# Designing a minibinder against the methyltransferase RsmD

The target is the 16S rRNA (guanine(966)-N(2))-methyltransferase RsmD from Desulfobulbaceae bacterium A2.

Target sequence: MRIVGGVARGRRLHPPPANLAIRPSSDLLRESLCNILGPAQFRGHVLDLFAGTGAVGIEALSRGATGVVFVDRDLGALRLIEKNLLLLRNLINGCSLHLLRHDLQGGLDFLQRPELPPAASYRLVFLDPPYEKNLAGPTLAMVDRAQLLAPDGVVVVEERWPTELPQRCGSLHLDDTRRYGKAGLWFYRQHETA

Starting minibinder: MSNEREYTKAEKEIAKFLKENPKEIKKMSPDEFHDLVRSGLFASNPALAEEFAVQDFMFMYDFVLENEEFDEEEFLRELKEKREKRKQ

Every structure here comes from a prediction model, and every outcome is a computed comparison rather than a measurement.

## Around the target's His14 and Leu86

The first trial pairs D31E with E50V, and this sequence is predicted to bind about as tightly as the reference, meaning the best design so far. In the binder's helix 2, Asp31 hydrogen-bonds to and rests against the target's His14. The longer Glu31 does the same and also reaches the target's Lys83 and Leu87. In helix 3, Val50 gives up the salt bridge from Glu50 to the target's Arg79. The effects may cancel, or both may be small. The starting design remains the reference.

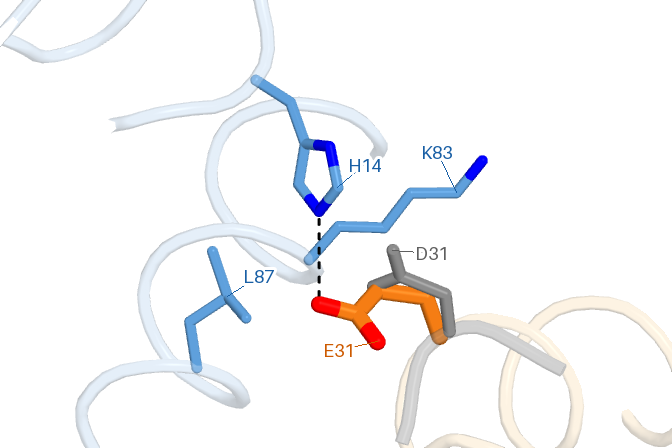
D31E beside the target's His14, Lys83 and Leu87, with the old side chain in gray, the new one in orange and target residues in blue. Only one of the repeated predictions is pictured each time, with dashes for its possible hydrogen bonds; the text counts only contacts that most of the models share.

As a variant of the reference, M58F is a weaker predicted binder. Met58, in the binder's helix 4, lies against the target's Leu85, Leu86 and Arg89. With phenylalanine there, the model cannot place the binder with confidence. A rigid ring may be harder to accommodate than flexible methionine in this particular design, though no reliable contacts are available to test that idea.

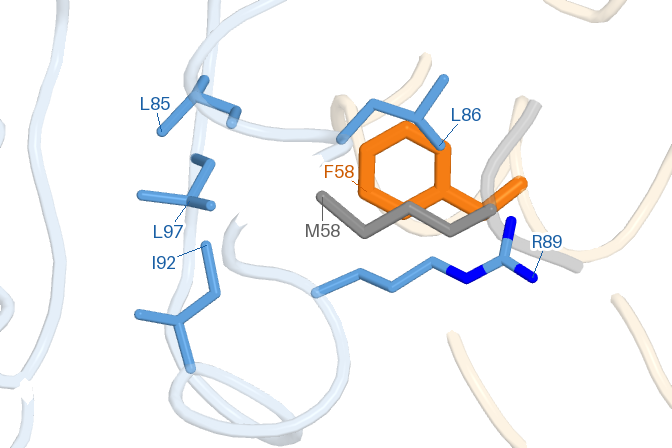
M58F with the target's Leu85, Leu86, Arg89, Ile92 and Leu97.

It seems that P30S and D31G together are strongly favorable to predicted binding. Ser30 sits against the target's Leu86, as Pro30 did, while Gly31 loses the hydrogen bond to His14 and only grazes that residue and Lys83. Elsewhere, the binder's His34 gains contact with the target's Arg79, and its Val54 loses touch with Leu99. Smaller residues may let helix 2 settle more comfortably, but neither change can be credited alone. Both carry forward into the new reference.

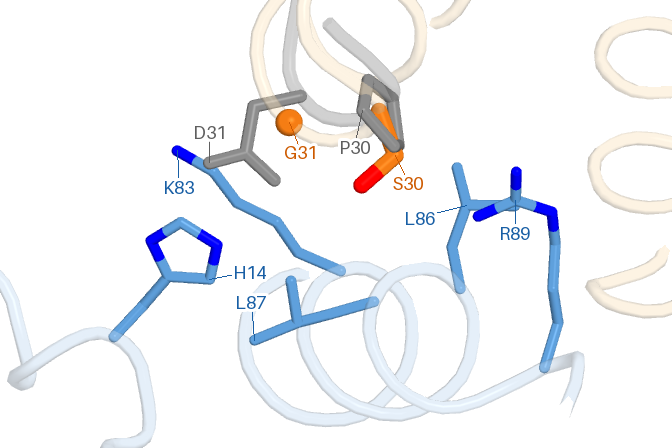
P30S and D31G near the target's His14, Lys83, Leu86, Leu87 and Arg89.

## Along the target helix from Arg79 to Arg89

The sequence containing V54I and D62E is predicted to bind far more loosely. Both positions are in helix 4. In the reference, Val54 nestles among the target's Glu82, Leu85 and Leu97, and Asp62 forms a salt bridge with its Arg89. Each change preserves the chemistry and adds just one carbon, yet the variant has no dependable bound arrangement. The fit may be sensitive to size at either position.

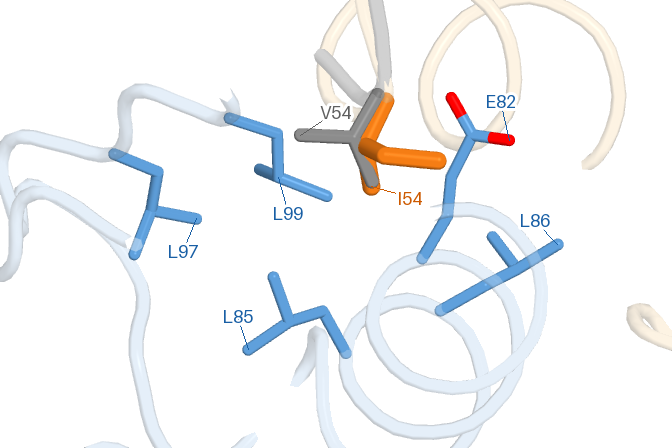
V54I laid onto the earlier design's pose, with the target's Glu82, Leu85, Leu86, Leu97 and Leu99.

H34R turns the reference into a much weaker predicted binder. His34, in helix 2, hydrogen-bonds to the target's Glu82 and fits against its Arg79 and Lys83. Arginine could in principle pair with Glu82, but the model finds no convincing way to dock this variant. A long, positive side chain is plausibly a poor match for a spot flanked by positive target residues.

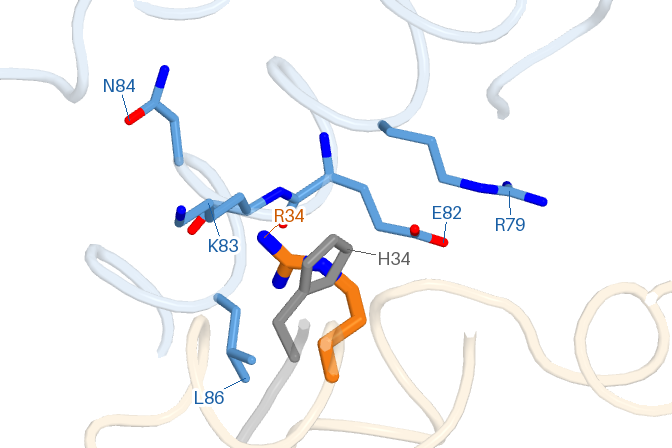
H34R overlaid on the earlier design's pose, with the target's Arg79, Glu82, Lys83, Asn84 and Leu86.

M58I appears unfavorable to binding in the model. Ile58 keeps methionine's contacts with the target's Leu86 and Arg89 but misses Leu85, and the binder's Asp62 no longer lies snugly against Arg89. Isoleucine is hydrophobic too, but it is shorter and branches close to the backbone, so it probably lacks the reach to cover this patch. Met58 stays in the reference.

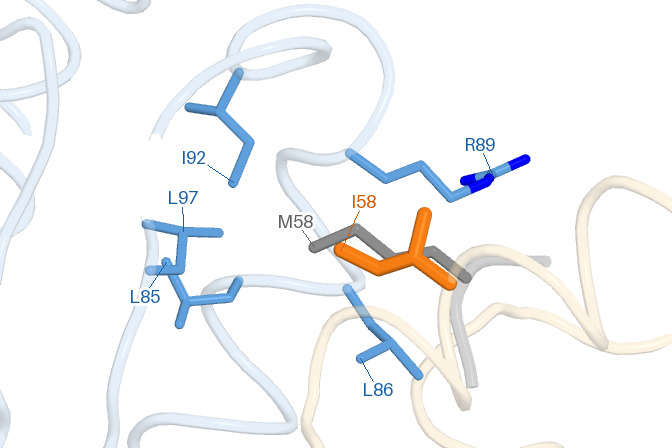
M58I with the target's Leu85, Leu86, Arg89, Ile92 and Leu97.

The sequence containing D35Q is expected to hold the target more loosely. Asp35, in helix 2, makes a salt bridge with the target's Lys83, whereas neutral Gln35 finds no lasting partner. The binder's His34 picks up the target's Leu86 and its Val54 regains Leu99, but these do not compensate. The likely lesson is that the negative charge opposite Lys83 is worth keeping.

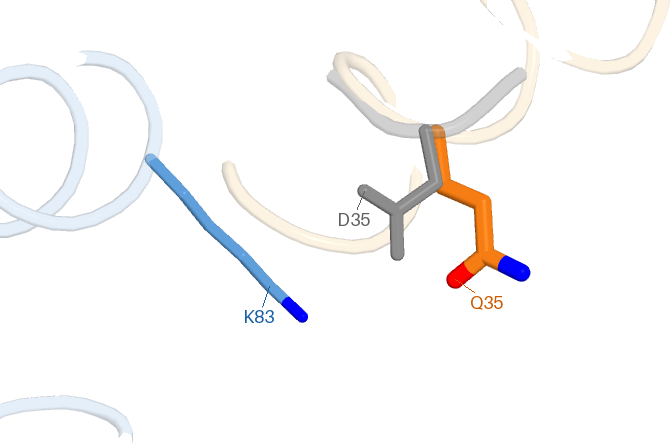
D35Q and the target's Lys83.

As a variant of the reference, S30E is a far weaker binder in the prediction. Glu30 keeps serine's contact with the target's Leu86 and adds packing and a salt bridge with Arg89. The binder's His34 and Val54 also gain Leu86. However, His34 loses the target's Arg79, Val54 loses Leu97, and Met58 loses Leu85. The new charge pair may draw the binder out of its seat, so a salt bridge has to be judged by what happens around it.

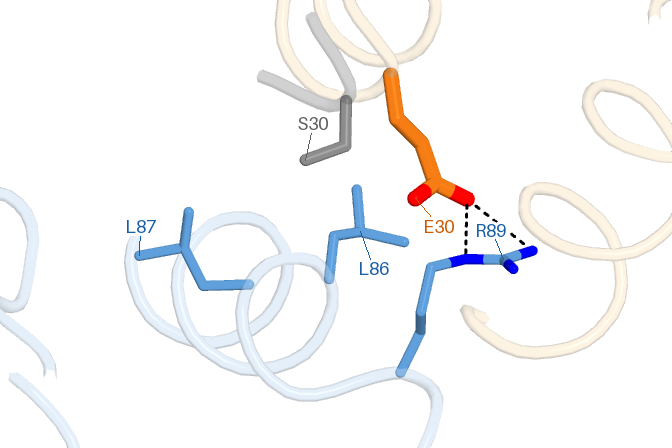
S30E with the target's Leu86, Leu87 and Arg89.

## Helix 4 and the target's leucine patch

It seems that V54A with F57L is very unfavorable to modelled binding. Val54 fills the space by the target's Glu82, Leu85 and Leu97, and Phe57 leans on Leu86 in the starting design. With both side chains trimmed, the binder's placement becomes uncertain. Losing hydrophobic bulk from helix 4 is a reasonable explanation, although the trial cannot divide the cost between the two changes.

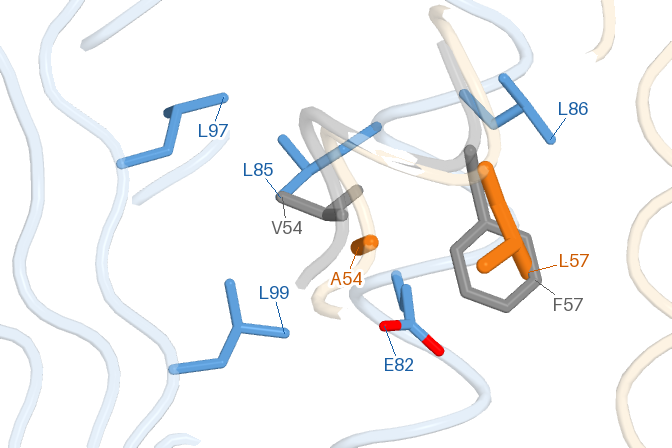
V54A and F57L laid onto the earlier design's pose, with the target's Glu82, Leu85, Leu86, Leu97 and Leu99.

The sequence containing V54R is predicted to bind much more loosely. It yields no trustworthy complex, and this time position 54 is solely responsible. The target's Glu82 might look like a partner for arginine, but valine's other neighbors, Leu85 and Leu97, are nonpolar. A bulky, charged group would probably crowd them and be costly to bury.

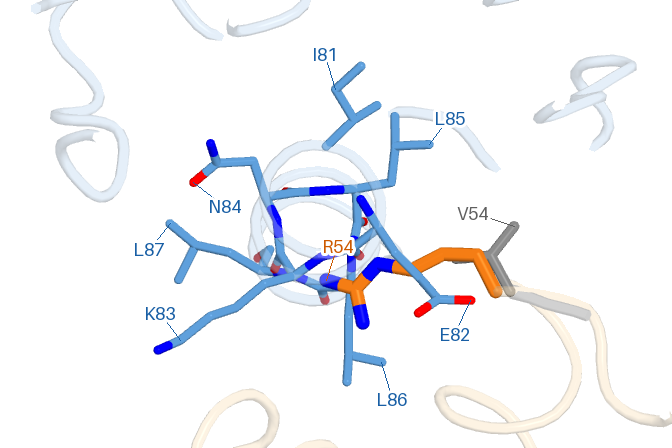
V54R overlaid on the earlier design's pose, with the target's Ile81 through Leu87.

With E50L and V54I together, the reference becomes a far weaker predicted binder. By this stage Glu50 only brushes the target's Arg79, so it has little direct contact to lose, while Val54 remains tucked against Glu82, Leu85 and Leu97. Again the model settles on no reliable complex. Both variants carrying V54I have fared badly, which casts suspicion on isoleucine, although it is never tested alone.

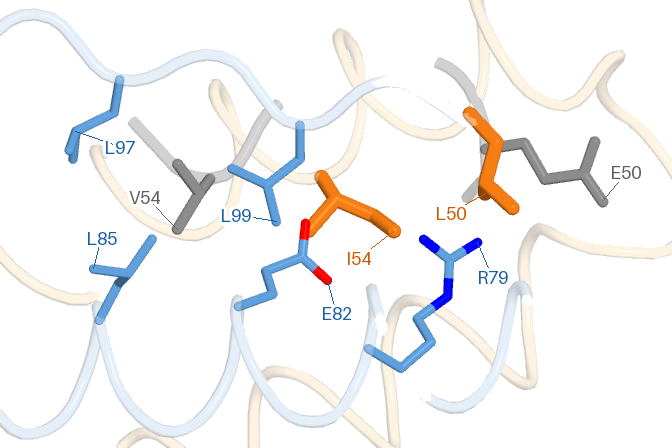
V54I and E50L laid onto the earlier design's pose, with the target's Arg79, Glu82, Leu85, Leu97 and Leu99.

M58F, tried again now that the reference carries Ser30 and Gly31, appears favorable to predicted binding. Phe58 keeps methionine's contacts with the target's Leu85, Leu86 and Arg89 and extends to Leu97 on a strand. Its helix 4 neighbors gain too: Val54 meets the target's Leu99, Phe57 meets Glu82, and Tyr61 meets Leu86.

The same change was predicted to hurt the starting design, and the two backgrounds differ only at positions 30 and 31. Perhaps the altered helix 2 lets the binder sit so that the broad ring can cover the leucines. Phe58 joins the reference.

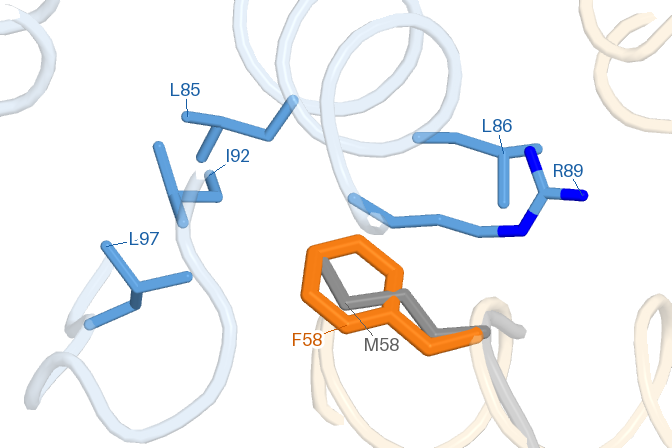
M58F in the Ser30 and Gly31 background, with the target's Leu85, Leu86, Arg89, Ile92 and Leu97.

## The polar side of the site and the outlying positions

The sequence containing R38Y is predicted to bind more tightly. Arg38, in helix 2, forms a salt bridge with the target's Glu82 but also presses against the like-charged Arg79. Tyr38 lies against both and hydrogen-bonds to Glu82, while the binder's His34 gains contact with Leu86. Tyrosine likely helps by keeping a polar link to the glutamate while removing the repulsion. The change is carried forward.

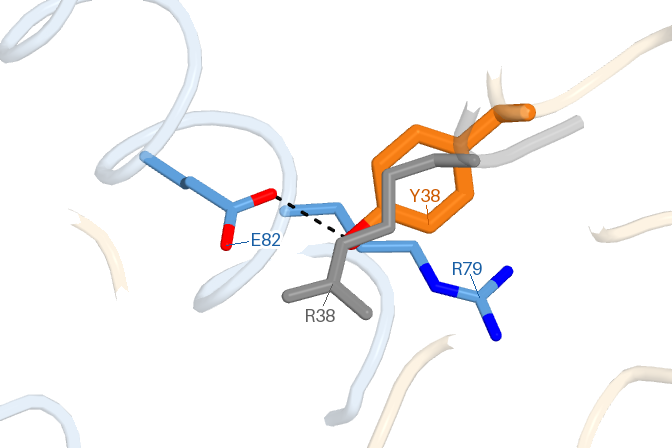
R38Y with the target's Arg79 and Glu82.

As a variant of the reference, P22A with E78Q is a stronger predicted binder. These positions lie in the binder's helices 1 and 5, and neither has steady contact with the target before or after. At the interface, the binder's Phe33 gains the target's Leu86 and His34 loses Arg79. The contacts do not really explain the gain, which may be an indirect effect on the binder's fold. Both changes enter the reference.

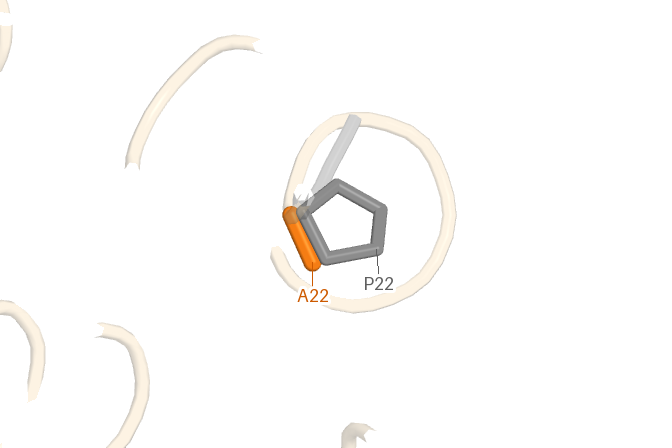
P22A, with no target residue close enough to be drawn.

It seems that G31E is unfavorable to computed binding. Where Gly31 scarcely reaches the target's His14 and Lys83, Glu31 rests against both, and the binder's Phe57 gains Leu86. More contact does not help here, and the contacts alone do not show why. Glutamate brought no net gain in the first trial either, where it came with E50V. Gly31 stays.

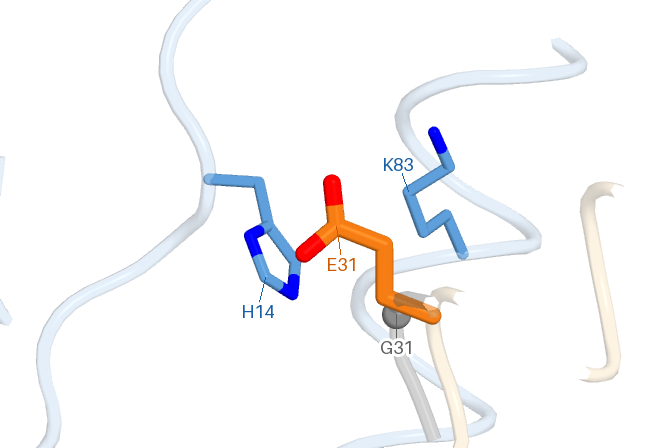
G31E with the target's His14 and Lys83.

The sequence containing H34D is predicted to bind far more loosely. In the reference, His34 hydrogen-bonds to the target's Glu82 and lies against Lys83 and Leu86. Aspartate removes the ring and puts a negative charge near Glu82, and the model can no longer dock the binder reliably. Since arginine also fares badly here, the site probably favors histidine's shape and hydrogen bonding over a full charge of either sign.

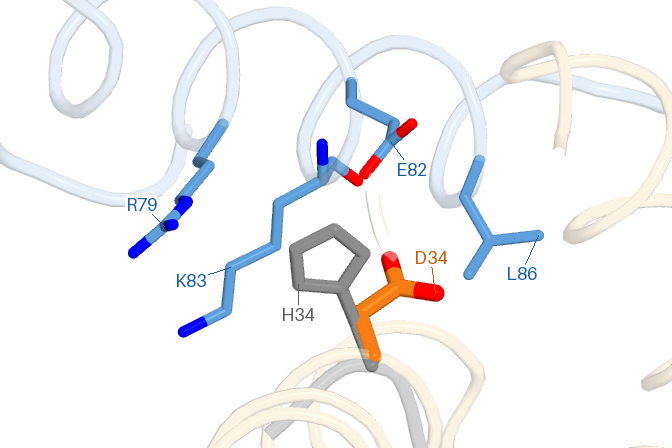
H34D overlaid on the earlier design's pose, with the target's Arg79, Glu82, Lys83 and Leu86.

## What this target wants

The best design overall carries P22A, P30S, D31G, R38Y, M58F and E78Q. It is predicted to bind far better than the starting design, and its interface is modelled with confidence.

Final minibinder: MSNEREYTKAEKEIAKFLKENAKEIKKMSSGEFHDLVYSGLFASNPALAEEFAVQDFFFMYDFVLENEEFDEEEFLRQLKEKREKRKQ

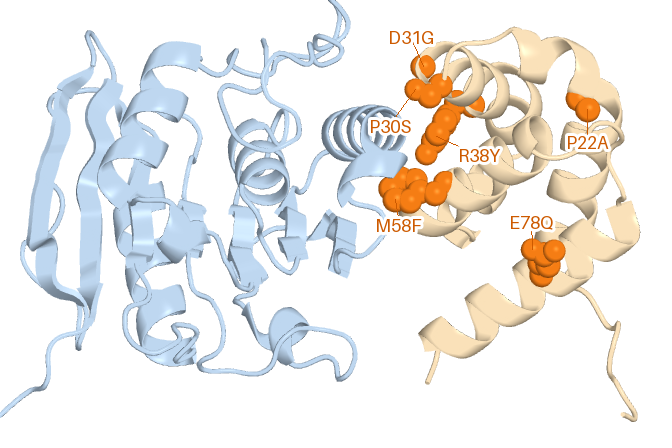
The whole final complex, with the target in pale blue, the binder in pale orange and side chains that differ from the start as orange spheres.

The predictions favor hydrophobic cover from the binder's helix 4 over the target's Leu85, Leu86, Leu97 and Leu99. Position 54 does best as a compact valine. Position 58 needs reach, and phenylalanine supplies it best, though only in the background with Ser30 and Gly31. Around them, the binder's Phe33 and Tyr61 rest on Leu86, Phe57 lies against Glu82, Gln55 hydrogen-bonds to the Leu97 backbone, and Asp62 pairs with Arg89, although these supporting residues are never changed on their own.

On helix 2, the predictions favor small residues at 30 and 31, histidine at 34 and tyrosine at 38 to hydrogen-bond with the target's Glu82, and a negative aspartate at 35 facing Lys83.

They argue against arginine at binder positions 34, 38 and 54, aspartate at 34, isoleucine at 58, and replacing Ser30 or Gly31 with glutamate. An added contact or salt bridge is no guarantee of better predicted binding, and the designs that do best keep the binder seated on the target's leucine patch.